# Antibody Fv substitutions against Treponema beta-hydroxyacyl-ACP dehydratase

The target is beta-hydroxyacyl-ACP dehydratase from Treponema: MIIEHDELSTLVPHSGKMFIIDRISDADAKAWKIESQTKITRDFMFYDEKLDAAPNYACFEIIAQTISALTGLYARENGLPPNMGFILSVSNLHFEFDSIKEGQIVTAQAQREAAVDNVYSFTAELFLDGKPAGSGNLTVMEASE

Starting Fv, numbered sequentially along each chain: VH: QVQLQESGPGLVKPSETLSLTCTVSGFEFSFAYIHWVRQAPGKGLEWLGVINGDGNPTYNTPFTSRLTISVDTSKNQFSLKLSSVTAADTAVYYCAREGYSGSFHWGQGTLVTVSS VL: EIVLTQSPDFQSVTPKEKVTITCRASQSVSKYLHWYQQKPDQSPKLLIKHASTLESGIPSRFSGSGSGTDFTLTINSLEAEDAATYYCQQLFDYPFTFGQGTKLEIK

All structures and binding effects here are predicted by computation, not measured.

## 1. Heavy 100 and 102

The first candidate is heavy p.Tyr100Lys + p.Gly102Arg. Tyr100 rests against target Asp26 and Glu35, while Gly102 grazes target Gln109. Against the starting Fv, it wins on predicted affinity and becomes the parent sequence.

Lys100 forms a salt bridge with target Asp26. Arg102 lies against target Phe127 and hydrogen-bonds to the target's Gly130 backbone. Positive charge plausibly suits this acidic neighborhood, though neither substitution is tested alone.

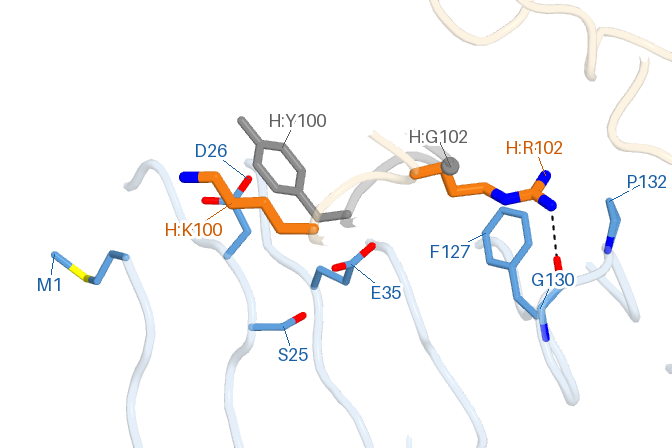
Heavy p.Tyr100Lys + p.Gly102Arg, with old side chains gray, new ones orange and target residues, including Asp26 and Phe127, blue. Only one of the repeated predictions is pictured each time, with dashes for its possible hydrogen bonds; the text goes by what most predictions agree on, which may be fewer bonds.

## 2. Heavy 28 and 33

In heavy p.Glu28Asp + p.Tyr33Phe, the outgoing glutamate skims target Arg23, and the tyrosine contacts target Asp129 and Gly130. Predicted binding is greatly enhanced, and both substitutions carry forward.

Asp28 pairs with target Arg23, despite the like charge of target Glu4 nearby, and Phe33 adds target Ile105. Heavy Asn52 gains hydrogen bonds to target Asp129 and the Gly103 backbone, so some benefit may be indirect.

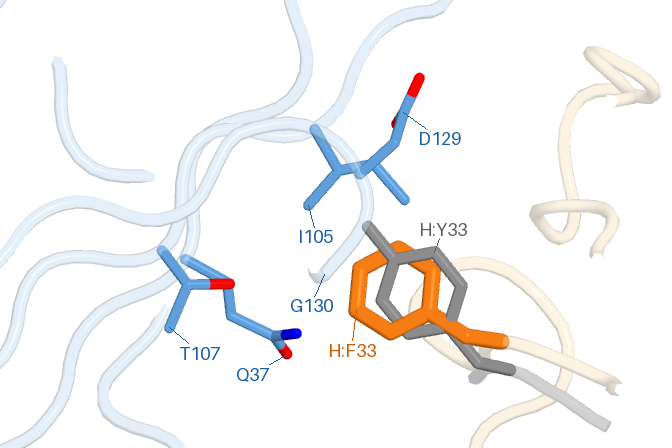
Heavy p.Tyr33Phe beside target Ile105, Asp129 and Gly130.

## 3. Heavy 52 and light 91

Heavy p.Asn52Ser + light p.Leu91Trp replaces that hydrogen-bonding asparagine and a leucine that scarcely reaches target Pro132. The target is expected to be bound far worse than by the parent sequence.

Trp91 meets target Phe127 and Pro132, but Ser52 holds no steady contact. Serine may be too short to span both of asparagine's partners.

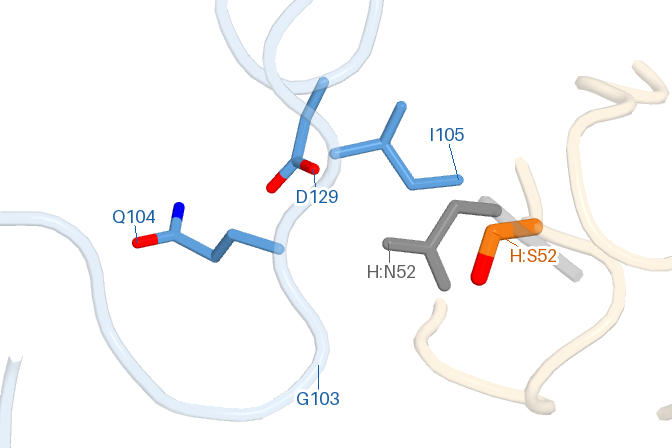
Heavy p.Asn52Ser beside target Gly103 and Asp129.

## 4. Heavy 33, 52, 98 and light 94

This candidate combines heavy p.Phe33Tyr + p.Asn52Thr + p.Glu98Thr + light p.Tyr94Trp. Phe33 and Asn52 share target Ile105 and Asp129, Glu98 grazes target Gly130, and Tyr94 contacts target Lys131. For predicted binding, the combination is highly detrimental.

Tyr33 and Trp94 engage target Asp129, but neither threonine keeps a contact. Losing Asn52's hydrogen bonds is again a likely contributor.

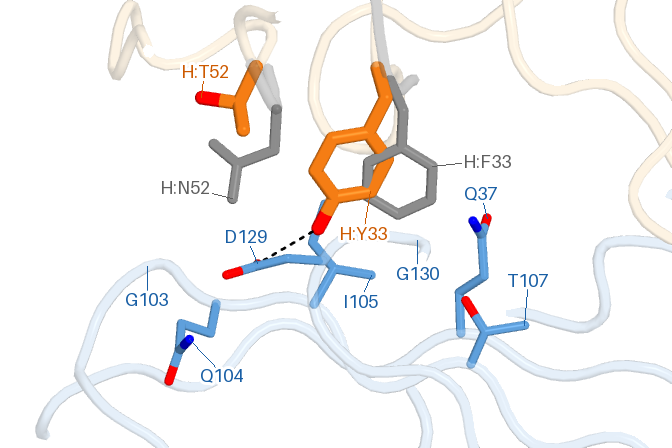
Heavy p.Phe33Tyr + p.Asn52Thr near target Gly103, Ile105 and Asp129.

## 5. Heavy 54 and 100

Heavy p.Asp54Leu + p.Lys100His changes the salt-bridge partners of target Lys39 and Asp26, respectively. Computed affinity declines sharply.

No reliable pose emerges, so new contacts are unknown. Removing two charge pairs at once may be the cause.

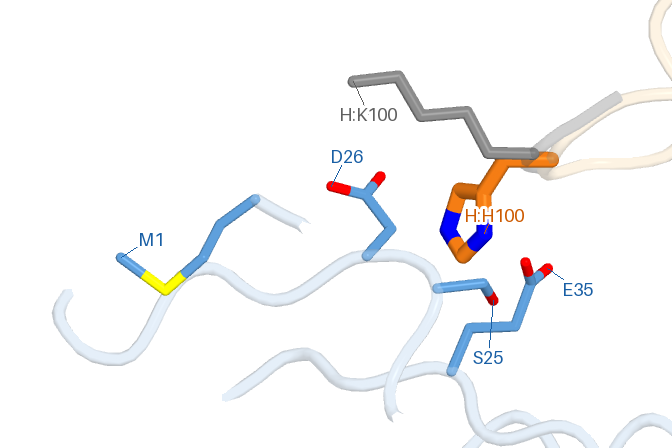
Heavy p.Lys100His overlaid on the parent pose, near target Ser25 and Asp26.

## 6. Heavy 31, 54, 102 and light 32

Next is heavy p.Phe31His + p.Asp54Leu + p.Arg102Asp + light p.Tyr32Asn. Phe31 covers target Asp22, Arg23, Gln37 and Ile105, and Asp54 pairs with target Lys39. Arg102 and Tyr32 both contact target Phe127 and Pro132. Against the parent sequence, this candidate loses heavily on predicted affinity.

Its placement is uncertain. Disturbing several patches together probably costs too much packing.

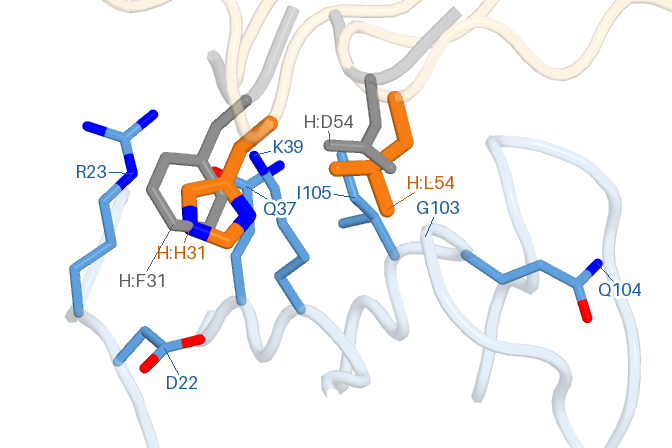
Heavy p.Phe31His + p.Asp54Leu overlaid on the parent pose, near target Arg23, Gln37 and Lys39.

## 7. Heavy 31, 100 and light 32, 94

The substitutions are heavy p.Phe31Trp + p.Lys100His + light p.Tyr32Phe + p.Tyr94Asn. The old residues' target partners include Gln37, Asp26, Glu125 and Lys131, respectively. Modelled binding is diminished.

Trp31 spreads onto target Thr38 and Lys39, but His100 trades a salt bridge for a hydrogen bond and Asn94 makes little contact. Target Glu125 loses both the Tyr32 hydrogen bond and its salt bridge with light Lys31. These losses may outweigh the larger ring.

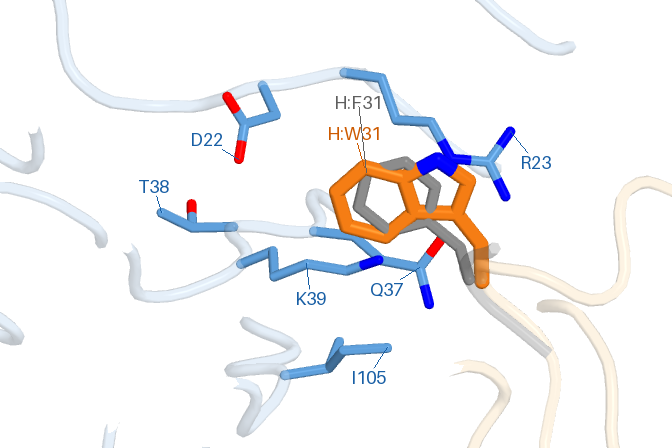
Heavy p.Phe31Trp beside target Arg23, Gln37, Thr38 and Lys39.

## 8. Heavy 98 and 101

Heavy p.Glu98Asn + p.Ser101Arg replaces a glutamate grazing target Gly130 and a serine hydrogen-bonded to target Asp26 and Glu35. The target is predicted to be bound worse than by the parent sequence.

Arg101 forms a salt bridge with target Asp26, but heavy Phe31, Asn52 and Asn56 each lose a hydrogen bond. The bulkier residue may shift the Fv's seating.

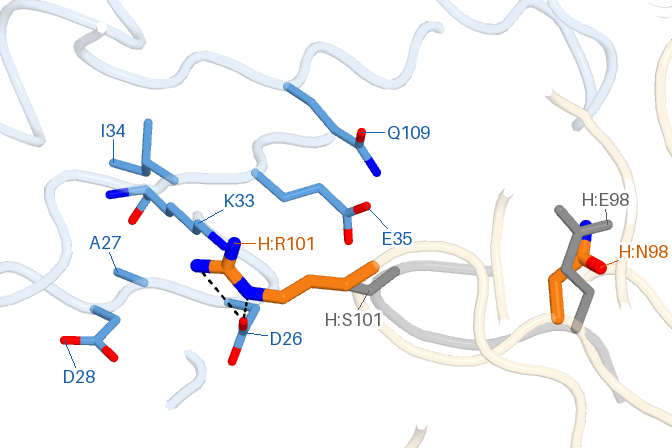
Heavy p.Glu98Asn + p.Ser101Arg with target Asp26, Glu35 and Gln109.

## 9. Heavy 33 and light 94

In heavy p.Phe33Tyr + light p.Tyr94Lys, the original phenylalanine touches target Ile105, Asp129 and Gly130, and the original tyrosine lies along target Lys131. For computed binding, the pair is strongly detrimental.

The complex cannot be placed confidently. Repulsion between light Lys94 and target Lys131 is plausible, though the restored hydroxyl at heavy 33 may also matter.

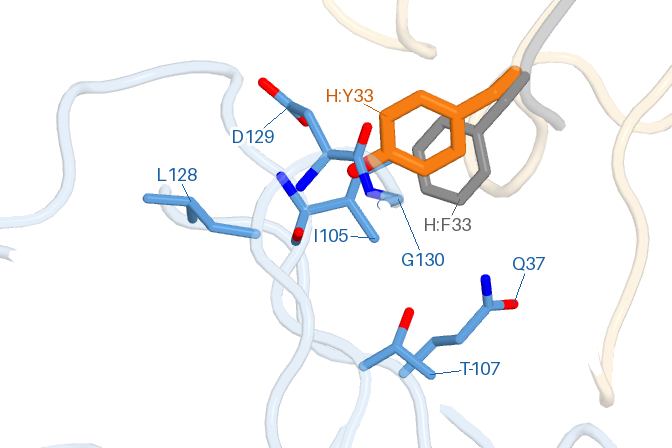
Heavy p.Phe33Tyr overlaid on the parent pose, near target Ile105 and Asp129.

## 10. Heavy 54 and light 92

Heavy p.Asp54Tyr + light p.Phe92Met exchanges the charged partner of target Lys39 and a ring brushing target Lys131 and Pro132. Predicted affinity holds about steady, and the parent sequence stays.

Tyr54 rests against target Lys39, Glu102 and Gly103, and Met92 against target Pro132. Added packing may offset the lost salt bridge.

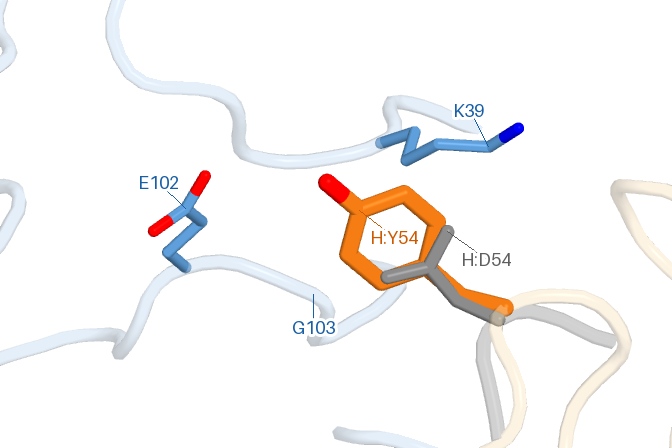
Heavy p.Asp54Tyr beside target Lys39, Glu102 and Gly103.

## 11. Heavy 98 and 102

Heavy p.Glu98Arg + p.Arg102Asn alters two neighbors of target Gly130, with Arg102 also covering target Phe127 and Pro132. Against the parent sequence, the candidate loses on modelled affinity.

Arg98 hardly reaches the target, Asn102 bonds to target Gln109 instead, and heavy Asn52 loses its hydrogen bonds. Arginine's usefulness apparently depends on where it sits.

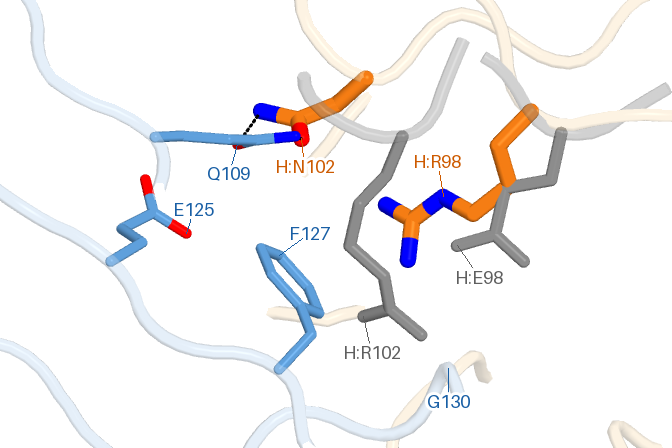
Heavy p.Glu98Arg + p.Arg102Asn near target Gln109, Phe127 and Gly130.

## 12. Heavy 30, 33 and light 92, 96

This candidate carries heavy p.Ser30Asp + p.Phe33Ile + light p.Phe92Tyr + p.Phe96Tyr. Ser30 makes a backbone hydrogen bond with target Lys39, and Phe33 contacts target Ile105, Asp129 and Gly130. Phe96 rests on target Lys131, which Phe92 only brushes. Predicted binding is enhanced, making this the parent sequence.

Asp30 forms a salt bridge with target Lys39, Ile33 keeps only target Asp129, and both tyrosines touch lightly. The new charge pair may outweigh the reduced packing, but its contribution is not isolated.

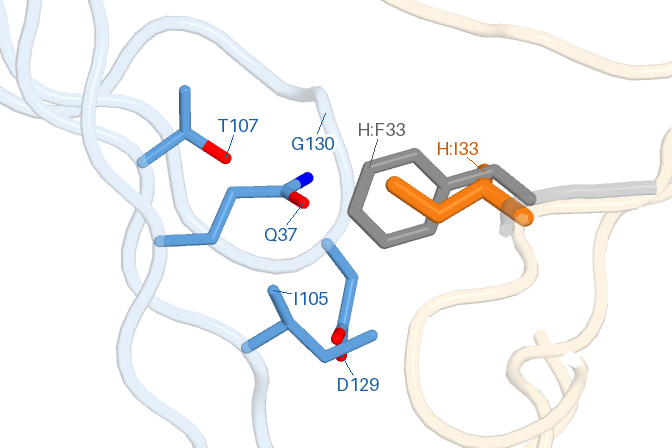
Heavy p.Phe33Ile near target Ile105, Asp129 and Gly130.

## 13. Heavy 31 and light 94

Heavy p.Phe31Asp + light p.Tyr94Gln replaces one ring lying on target Asp22, Arg23, Gln37 and Thr38, and another on target Lys131. The target is expected to be bound far worse than by the parent sequence.

No dependable pose results. Lost aromatic packing is a likely cause, perhaps compounded by repulsion from target Asp22.

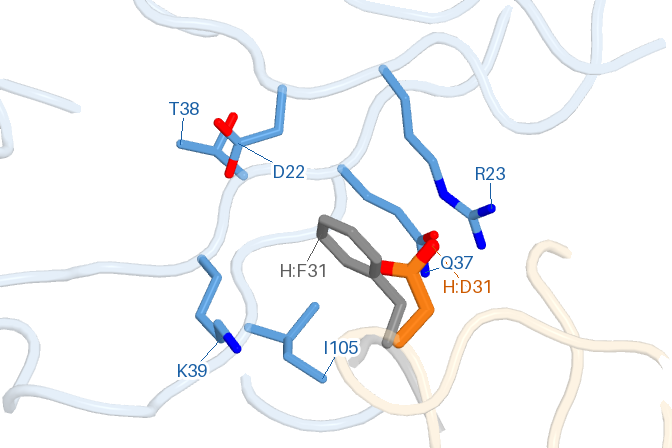
Heavy p.Phe31Asp overlaid on the parent pose, near target Asp22, Arg23 and Gln37.

## 14. Heavy 54 and 100

Heavy p.Asp54Phe + p.Lys100Phe puts rings in place of the charges paired with target Lys39 and Asp26. For predicted binding, the change is detrimental.

Phe54 contacts target Lys39, Thr41, Gly103 and Ile105, while Phe100 contacts target Asp26 and Glu35. Because candidate 10 tolerates a ring at heavy 54, losing Lys100 is the likelier cost.

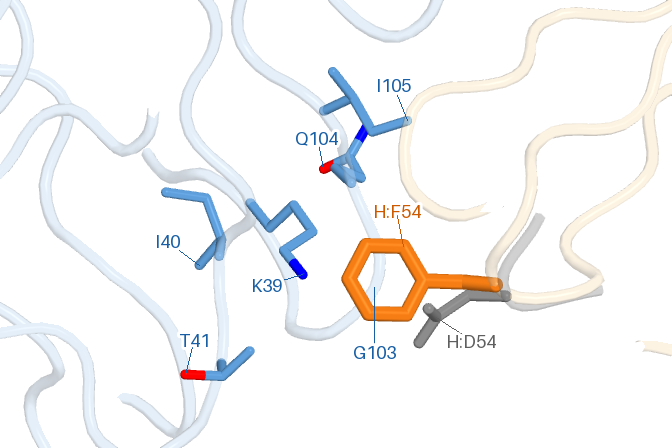
Heavy p.Asp54Phe beside target Lys39, Thr41 and Ile105.

## Final design and target preferences

Candidate 12, which inherits candidates 1 and 2, is the best overall and is predicted to bind far better than the starting Fv.

Final sequence: VH: QVQLQESGPGLVKPSETLSLTCTVSGFDFDFAIIHWVRQAPGKGLEWLGVINGDGNPTYNTPFTSRLTISVDTSKNQFSLKLSSVTAADTAVYYCAREGKSRSFHWGQGTLVTVSS VL: EIVLTQSPDFQSVTPKEKVTITCRASQSVSKYLHWYQQKPDQSPKLLIKHASTLESGIPSRFSGSGSGTDFTLTINSLEAEDAATYYCQQLYDYPYTFGQGTKLEIK

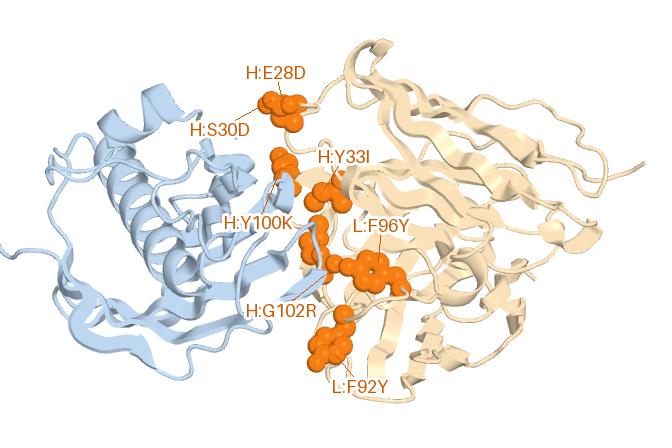
The final complex, with the target pale blue, the Fv pale orange and substituted side chains as orange spheres.

The predictions favor locally matched charges: heavy Lys100 for target Asp26, heavy Asp30 and Asp54 for target Lys39, and light Lys31 and Asp93 for target Glu125 and Lys131. They also favor aromatic rings at heavy 31, light 32 and light 94, a hydrogen-bonding asparagine at heavy 52, a nonpolar residue at heavy 33, and arginine at heavy 102 against target Phe127. Heavy 54 appears to tolerate tyrosine.

The predictions disfavor shortening heavy Asn52, replacing contact rings with polar or charged side chains, enlarging heavy Ser101 and removing the charge at heavy 100. Every candidate changes several residues, so these preferences remain inferences.